An antibody against this site on the sensor protein CitS of Halalkalibacterium halodurans must cover strands and loops where many acidic side chains lie among nonpolar ones. Burying nonpolar surface is generally favorable, but taking water from a carboxylate is costly unless another partner replaces it. All structures and binding effects described here are predicted by computation, not measured in a laboratory.

The target sequence is: AQTHEFSNKLNTISGFLQLGKIDEAVDFIQKERKIQQEWIHFFIERVNDPTVSAVLLGKISQAQELGIDVDIDPSSQLLTPLQERQQELLVTMIGNLLENAFDALLASGIENKKIYISFTDMGDDFIFEVEDNGPGIPPQLMESIFEEGFSTKEGTHRGFGLALVKKAVHELGGAIFLEEGELGGACFVLTIPKHE

The starting antibody Fv is: VH: EVQLVESGGGLVQPGGSLRLSCAASGFTFSNYHIHWVRQAPGKGLEWVARISWSGGYTRYADSVKGRFTISADTSKNTAYLQMNSLRAEDTAVYYCARGGFRYPLDYWGQGTLVTVSS VL: DIQMTQSPSSLSASVGDRVTITCRASQSIYSYVAWYQQKPGKAPKLLIYAASSLQSGVPSRFSGSRSGTDFTLTISSLQPEDFATYYCQQYYSWPLTFGQGTKVEIK

Here is the predicted structure of the unmutated complex.
């Protein structure tokens, strides 16, 4: 995921340059540099995994392009080393949860689209939360949203992302569920035991 | 040295208002949550409210929702608890404490007494 | 709301005794339990976090443990400065909730 995101940014820069759109290329680089500078300080101090940092940074950049404001709880931390498989699956799960939030917000029509991310390694489990200020999940759908192929509308949102997250977290011995969040939309919580 | 100092307590009539302050020093205020926890005389601890500085995200105990407002001023490293429509059962020592996302209340102030009485 | 049922509400003990205080959560809270000590007229002081982690500066005679939703604070050999009220607290879910407290008194 990180490699694809980086390659896409390089291709965008190259495309602007090949089309002779120098000002657009410069603006794109400056935006990406500013985003990295604003978040690099946080990630250096709070996240001891460069792959997780890269996924979060890439998704923050993507959210900005979509007009979605992303906040990370400043007390969040991930300083405990991840095992290789934990890292691989966590990156996938974070990406899919954020894409799910993007899709829900873009379909919602609300004006001030917002995502709030929180995570901790203080206990026996890693905990990650991703929440949005979108429409939320009706209670009658709460079990169904994790099933393969689930869609909230006839053919919209092919439901593979959340099913993939559930399968991935189960492989790590963890769980995914919904809680009431800060923003009034969906709040997905991942719990992953540090040790099996 | 991490310090939290509460002020603004006092005697107030029922239905009145009072604003508490929690001055923080010795840590980067914006990297944590600030909580208010109260303790009625001779009773246990009751969590009241929390603010997460960066987004201004707030949570309240049901007993104070709609009457109390937590806020923060990062330029002064200070959190506030605005208490309106005070009742006798709000009488307590009010502590501020430092916390975070699933993070313990690791440092507490000395508390400030609020007495709501005719 | 997650209820923290703490027992006993009080106990009498002598210096040197082993003291055990328990706390039961009404649902899973993983290891997100803290234990606080409070002396009269003073603010609570964090002793244990994450169910079993000892806060910096806290004597090693204090320990915490977890079995499912049951949590225990143990003082291995009670000292004169340990006579106080002790509270458990969950910090997994909002609202944050405390046990009702355990007063440890001189026998």
């Amino acid at each position: 995921a990180q490699t694809h995101e980086f390659s896409n940014k390089l291709n965008t820069i190259s495309g602007f340059l090949q089309l002779g759109k120098i000002d657009e290329a410069v603006d794109f680089i400056q935006k990406e540099r500013k985003i990295q500078q604003e978040w690099i300080h946080f990630f250096i101090e709070r996240v001891n995994d460069p792959t997780v940092s890269a996924v979060l940074l890439g998704k923050i950049s993507q959210a900005q392009e979509l007009g979605i404001d992303v906040d990370i709880d400043p007390s969040s931390q991930l300083l405990t080393p991840l095992q290789e498989r934990q890292q691989e699956l966590l990156v996938t799960m974070i990406g899919n949860l954020l894409e799910n939030a993007f899709d829900a917000l873009l379909a919602s029509g609300i004006e001030n689209k917002k995502i709030y991310i929180s995570f901790t390694d203080m206990g026996d489990d890693f905990i990650f939360e991703v929440e949005d200020n979108g429409p939320g999940i009706p209670p009658q759908l709460m079990e169904s949203i994790f099933e393969e192929g689930f869609s909230t509308k006839e053919g919209t949102h092919r439901g593979f992302g959340l099913a993939l997250v559930k399968k991935a977290v189960h492989e790590l011995g963890g769980a995914i569920f919904l809680e009431e969040g800060e923003l009034g939309g969906a709040c997905f919580v991942l719990t992953i035991p540090k040790h099996e | 040295e991490v310090q939290l100092v509460e002020s603004g307590g006092g005697l107030v009539q029922p239905g009145g208002s009072l604003r508490l302050s929690c001055a923080a020093s010795g840590f980067t205020f914006s990297n944590y949550h600030i909580h208010w926890v109260r303790q009625a005389p001779g009773k246990g601890l009751e969590w009241v409210a929390r603010i997460s500085w960066s987004g201004g995200y707030t949570r309240y105990a049901d007993s104070v929702k709609g009457r109390f407002t937590i806020s923060a001023d990062t330029s002064k490293n200070t959190a506030y608890l605005q208490m309106n429509s005070l009742r006798a059962e709000d009488t307590a020592v009010y502590y501020c404490a430092r916390g975070g996302f699933r993070y313990p209340l690791d440092y507490w102030g000395q508390g400030t007494l609020v007495t709501v009485s005719s | 709301d997650i209820q923290m049922t703490q027992s006993p509400s009080s106990l009498s003990a002598s210096v040197g005794d082993r003291v055990t205080i328990t706390c039961r959560a009404s649902q899973s809270i993983y290891s997100y339990v803290a234990w606080y000590q409070q002396k009269p007229g003073k603010a609570p002081k964090l002793l244990i976090y994450a169910a079993s982690s000892l806060q910096s500066g806290v004597p090693s005679r204090f320990s915490g443990s977890r079995s499912g939703t049951d949590f225990t604070l143990t003082i291995s050999s009670l000292q004169p400065e340990d006579f106080a009220t002790y509270y458990c607290q969950q910090y997994y879910s909002w609202p944050l909730t405390f046990g009702q407290g355990t007063k440890v008194e001189i026998k």

Numbering is sequential along each chain. Binder residues are marked heavy or light, and all others belong to CitS. Each trial modifies the baseline, the best design so far.

In the heavy Trp53Pro variant, predicted recognition of the target is slightly better. Neither residue at this CDR-H2 position makes a lasting contact with CitS, so the benefit may come from proline restricting the loop's shape. The swap enters the baseline.

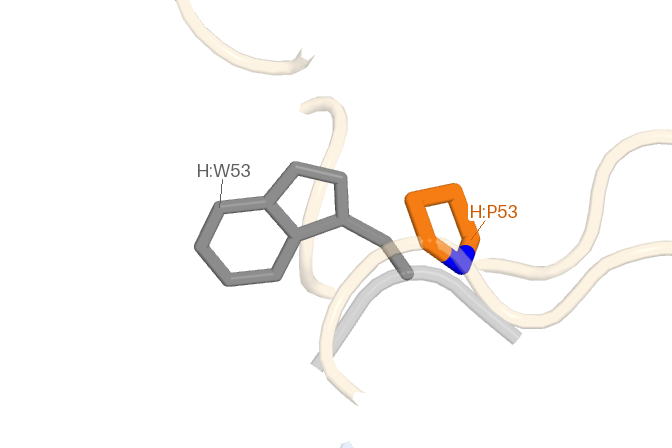
Heavy Trp53Pro is shown with the old side chain gray and the new one orange; target residues, blue in close-ups, are too distant to appear. Here and below, any dashes link polar atoms that lie close in one sampled model; the text goes by what most predictions agree on, which may be fewer bonds.

Judged against the baseline, the variant with heavy His33Ala, Pro53Trp and Leu105Met has a far looser predicted hold. Heavy His33 in CDR-H1 ordinarily rests against Asp73 and hydrogen-bonds to it, while the other two positions make no stable contact. The variant cannot be placed reliably on CitS, so blaming the missing histidine is an inference. The swaps are dropped.

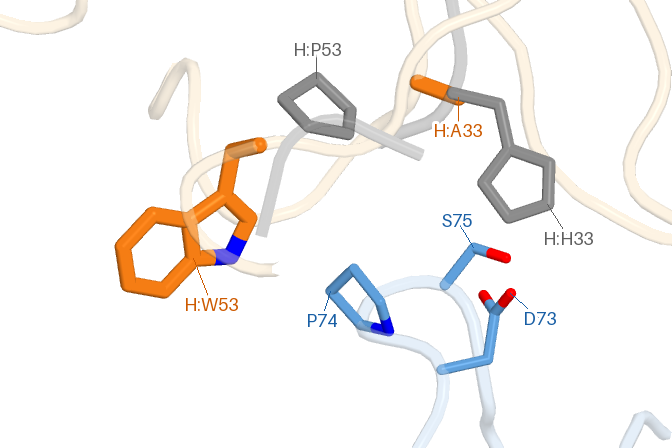
Heavy His33Ala and Pro53Trp are shown with target Asp73, Pro74 and Ser75.

The binder bearing heavy His33Ala, Ile34Met and Pro53Trp is predicted to engage far less tightly than the baseline, which stands. Again no dependable binding geometry emerges. Heavy Ile34 has no steady contact to lose, so suspicion falls on the swaps shared with the preceding trial.

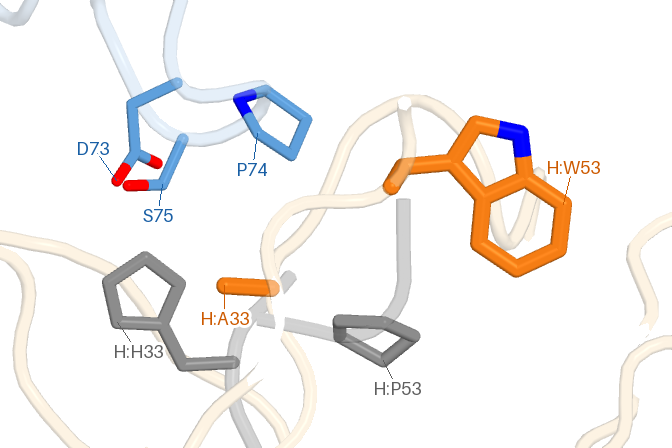
Heavy His33Ala and Pro53Trp appear beside target Asp73, Pro74 and Ser75.

For heavy Gly55Lys with light Gln55Glu, the computed verdict is neutral. The CDR-H2 lysine lies against Asp71 and forms a salt bridge where glycine made no contact, while light position 55 remains uninvolved. Losses elsewhere may offset this: heavy Tyr57 gives up its hydrogen bond to Asp71, and light Arg66 its salt bridge to Asp124. Neither swap is kept.

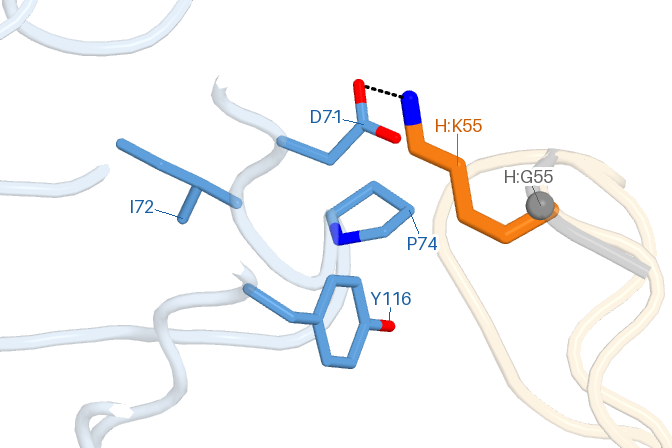
Heavy Gly55Lys is shown with target Asp71, Ile72, Pro74 and Tyr116.

With heavy His33Ala, Ser52Tyr and Pro53Trp, predicted affinity falls far below that of the baseline, which is retained. Heavy Ser52 only grazes Asp73, Pro74 and Tyr116. A tyrosine might crowd them, compounding the loss of the histidine's bond to Asp73, but the modelled complex is too uncertain to show this.

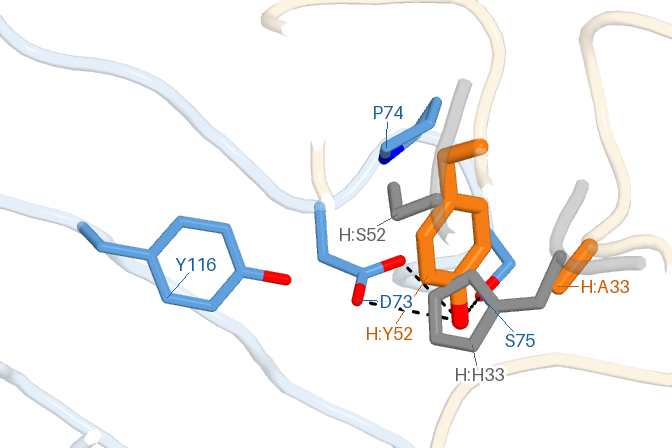
Heavy Ser52Tyr and His33Ala are shown with target Asp73, Pro74, Ser75 and Tyr116.

In the variant with heavy Asn31Asp and Pro53Trp, predicted recognition is slightly poorer. Heavy position 31 exchanges a backbone hydrogen bond with Ser75 for a salt bridge to Arg46, and heavy Ser52 gains a hydrogen bond to Tyr116. The tryptophan makes no contact, yet removing the proline could account for the small decline. The baseline is unchanged.

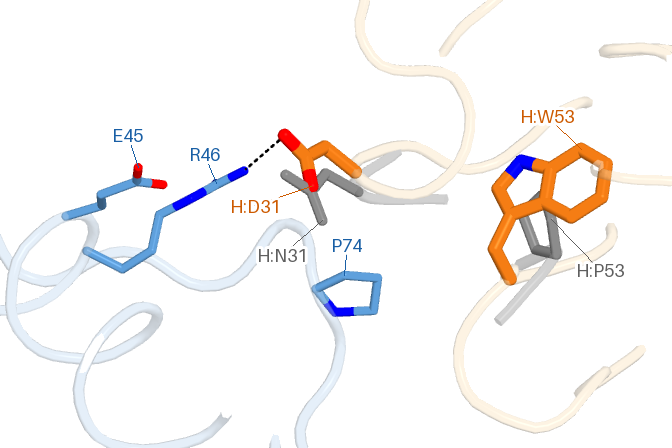
Heavy Asn31Asp and Pro53Trp are shown with target Glu45, Arg46 and Pro74.

Against the baseline, the variant with heavy Gly55His and light Leu96Arg has a firmer predicted hold, and both swaps are adopted. Histidine settles against Asp71 and Tyr116, which glycine left untouched, and light Ala50 meets Gly123. The same two bonds disappear as with lysine, suggesting that a ring reaching Tyr116 repays their loss better. The CDR-L3 arginine makes no steady contact but could contribute indirectly.

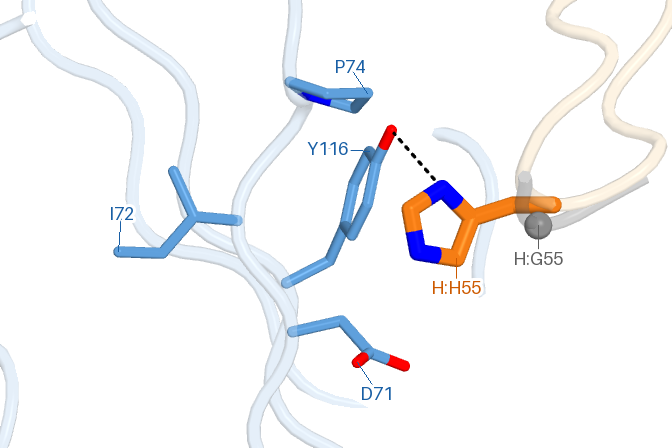
Heavy Gly55His is shown with target Asp71, Ile72, Pro74 and Tyr116.

The binder bearing heavy Tyr103Trp is expected to engage about as tightly as the baseline. The larger CDR-H3 ring keeps the contact with Met122, reaches Gln77 and hydrogen-bonds to the Ser75 backbone. Contacts also shift elsewhere, and it is unclear why the additions bring no benefit. The swap is set aside.

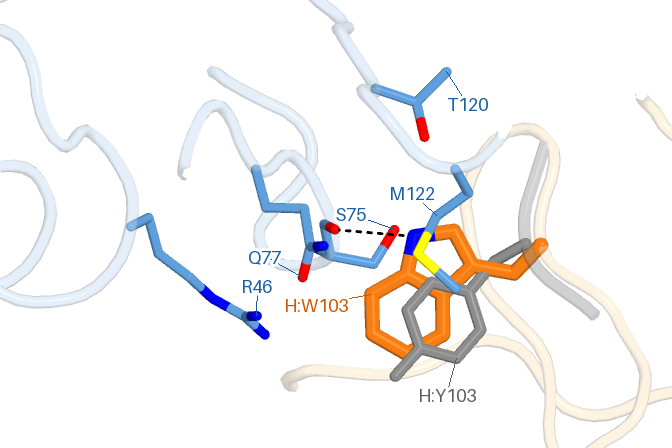
Heavy Tyr103Trp is shown with target Arg46, Ser75, Gln77, Thr120 and Met122.

For heavy Pro104Phe, the computed verdict is a large loss. Proline sits against Met122, whereas the bulkier phenylalanine only brushes it. Heavy Arg102 loses its packing with Ile127, and light Tyr30 with Asp125, as the interface rearranges. Proline probably supports the shape of CDR-H3, and it stays.

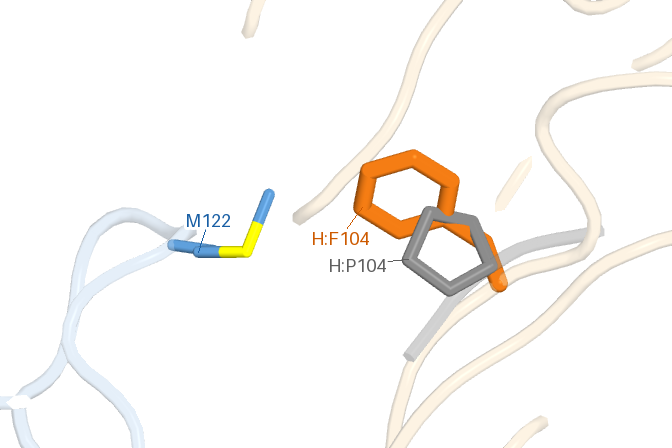
Heavy Pro104Phe is shown with target Met122, the old binder overlaid on the new pose.

With heavy Asn31Asp and Phe101Tyr, predicted affinity increases slightly, and both swaps carry forward. Like phenylalanine, the tyrosine covers Ser118, Phe119, Thr120 and Glu129 on the strands, but it loses Ile127 and adds a hydrogen bond to Glu129. The aspartate preserves asparagine's backbone bond to Ser75. Pairing a hydroxyl with a covered carboxylate is a plausible source of the gain, though neither swap is tested alone.

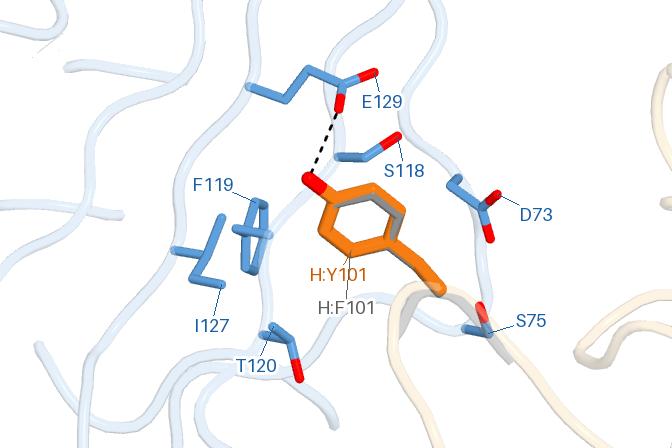
Heavy Phe101Tyr is shown with target Asp73, Ser75, Ser118, Phe119, Thr120, Ile127 and Glu129.

In the variant with heavy Arg59Tyr and light Tyr49Met, predicted recognition is far poorer. The CDR-H2 arginine forms a salt bridge to Glu182 and a hydrogen bond to the Glu180 backbone, whereas tyrosine hardly reaches Glu182. Heavy Arg50 also loses its bridge to Glu182. Light framework position 49 still contacts Met122, so the glutamate's loss of both positive partners seems the likelier cause. Both swaps are discarded.

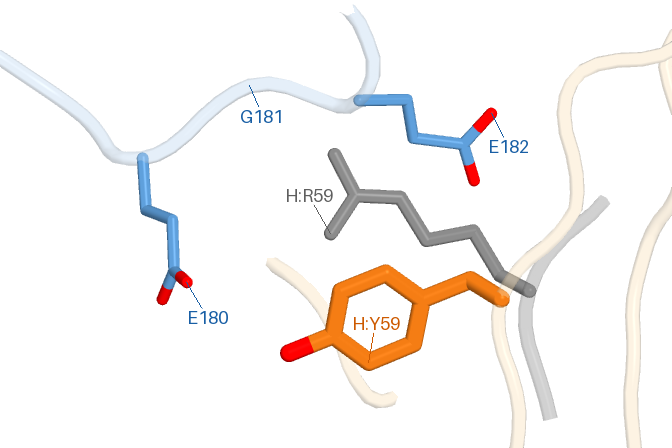
Heavy Arg59Tyr is shown with target Glu180, Gly181 and Glu182.

Judged against the baseline, the light Tyr91His variant's modelled hold is neither firmer nor looser. In CDR-L3, tyrosine's hydrogen bond to the Met122 backbone gives way to a glancing contact. Compensation may come from heavy Tyr101 meeting Ile127 and heavy Tyr103 bonding to Arg46. The baseline stands.

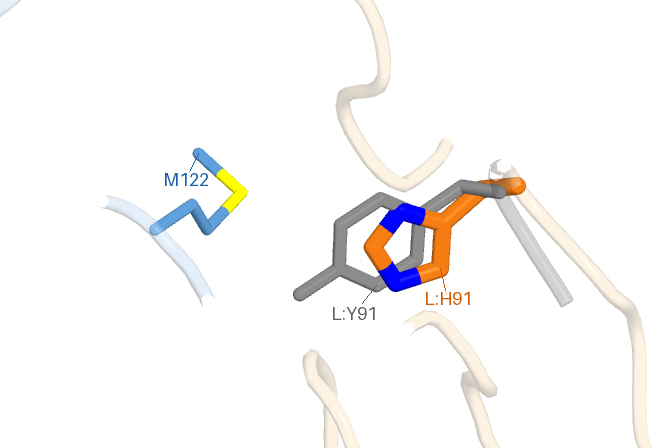
Light Tyr91His is shown with target Met122.

The binder bearing heavy Tyr103Trp with light Ser53Lys and Tyr91His is predicted to engage slightly more tightly, and it becomes the baseline. Tryptophan adds Ser75 to tyrosine's contact with Met122. Histidine again forfeits the bond to the Met122 backbone, but the CDR-L2 lysine supplies one where serine made no contact, despite lying near the like charge of Lys194. Since the other two swaps are neutral singly, the gain probably reflects the lysine or the combination.

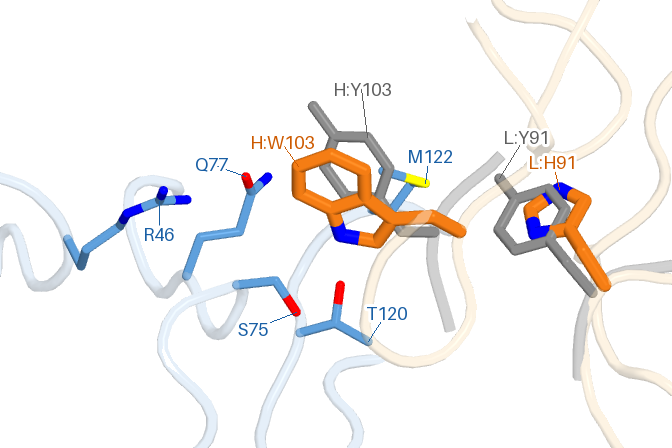
Heavy Tyr103Trp and light Tyr91His are shown with target Arg46, Ser75, Gln77, Thr120 and Met122.

For heavy Arg50Lys and Arg59Phe, the computed verdict is neutral, and neither is kept. Lysine preserves one salt bridge to Glu182. Phenylalanine surrenders the other, along with the Glu180 backbone bond, but lies against Glu182, and light Tyr92 gains a hydrogen bond to Glu179. Set beside the heavy Arg59Tyr trial, this suggests that a ring is tolerable here while Glu182 retains a positive partner.

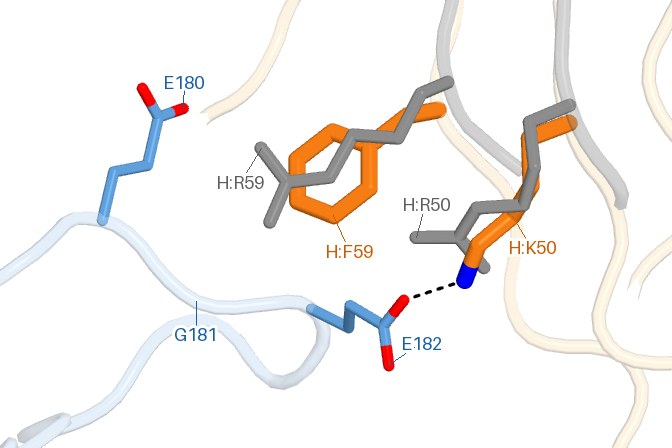
Heavy Arg59Phe and Arg50Lys are shown with target Glu180, Gly181 and Glu182.

With heavy Leu105Phe and Tyr107Ser plus light Gln55Glu, predicted affinity roughly matches the baseline's. None of these CDR-H3 and CDR-L2 positions contacts CitS consistently before or after, which fits the lack of effect. The swaps are left out.

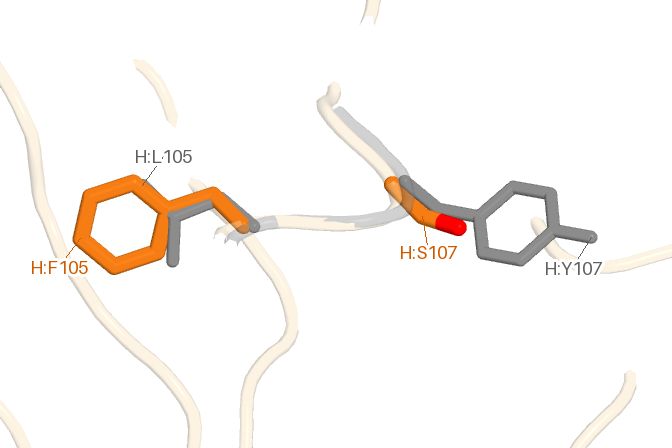
Heavy Leu105Phe and Tyr107Ser are shown, with no target residue near enough to draw.

The best design overall carries heavy Asn31Asp, Trp53Pro, Gly55His, Phe101Tyr and Tyr103Trp with light Ser53Lys, Tyr91His and Leu96Arg. Its interface is modelled with confidence, and it is predicted to bind far better than the starting Fv.

Its sequence is: VH: EVQLVESGGGLVQPGGSLRLSCAASGFTFSDYHIHWVRQAPGKGLEWVARISPSHGYTRYADSVKGRFTISADTSKNTAYLQMNSLRAEDTAVYYCARGGYRWPLDYWGQGTLVTVSS VL: DIQMTQSPSSLSASVGDRVTITCRASQSIYSYVAWYQQKPGKAPKLLIYAASKLQSGVPSRFSGSRSGTDFTLTISSLQPEDFATYYCQQHYSWPRTFGQGTKVEIK

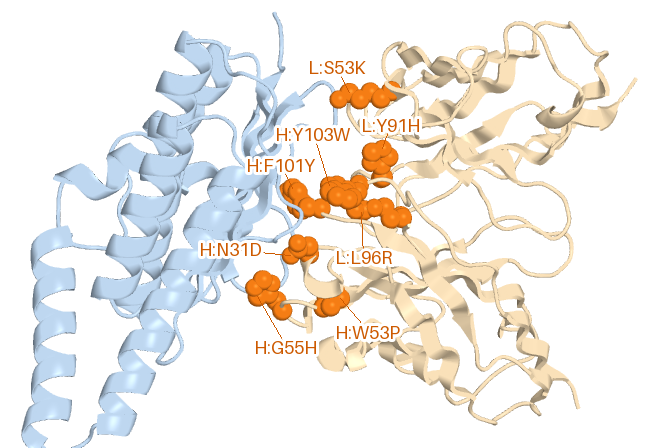
The final complex shows the target in pale blue and the binder in pale orange, with side chains that differ from the start as orange spheres.

The predictions favor a binder that gives the site's carboxylates polar partners and covers the surface between them with rings. Heavy His33 hydrogen-bonds to Asp73, heavy Arg102 pairs with Glu129 and Glu179, and heavy positions 50 and 59 appear to need at least one positive side chain bridging Glu182. Heavy Tyr101 spans the strands, heavy His55 and Tyr57 lie against Tyr116, and light Tyr30, Ser31 and Tyr32 hold the stretch from Gly123 to Asp125. Heavy Trp103, heavy Pro104 and light Tyr49 surround Met122, while light Lys53 bonds to its backbone.

The predictions also favor proline at heavy position 53 slightly over tryptophan, and at heavy position 104 strongly over phenylalanine. They weigh against combinations that remove heavy His33 or leave Glu182 without a salt bridge, and they show that an extra contact need not improve computed binding.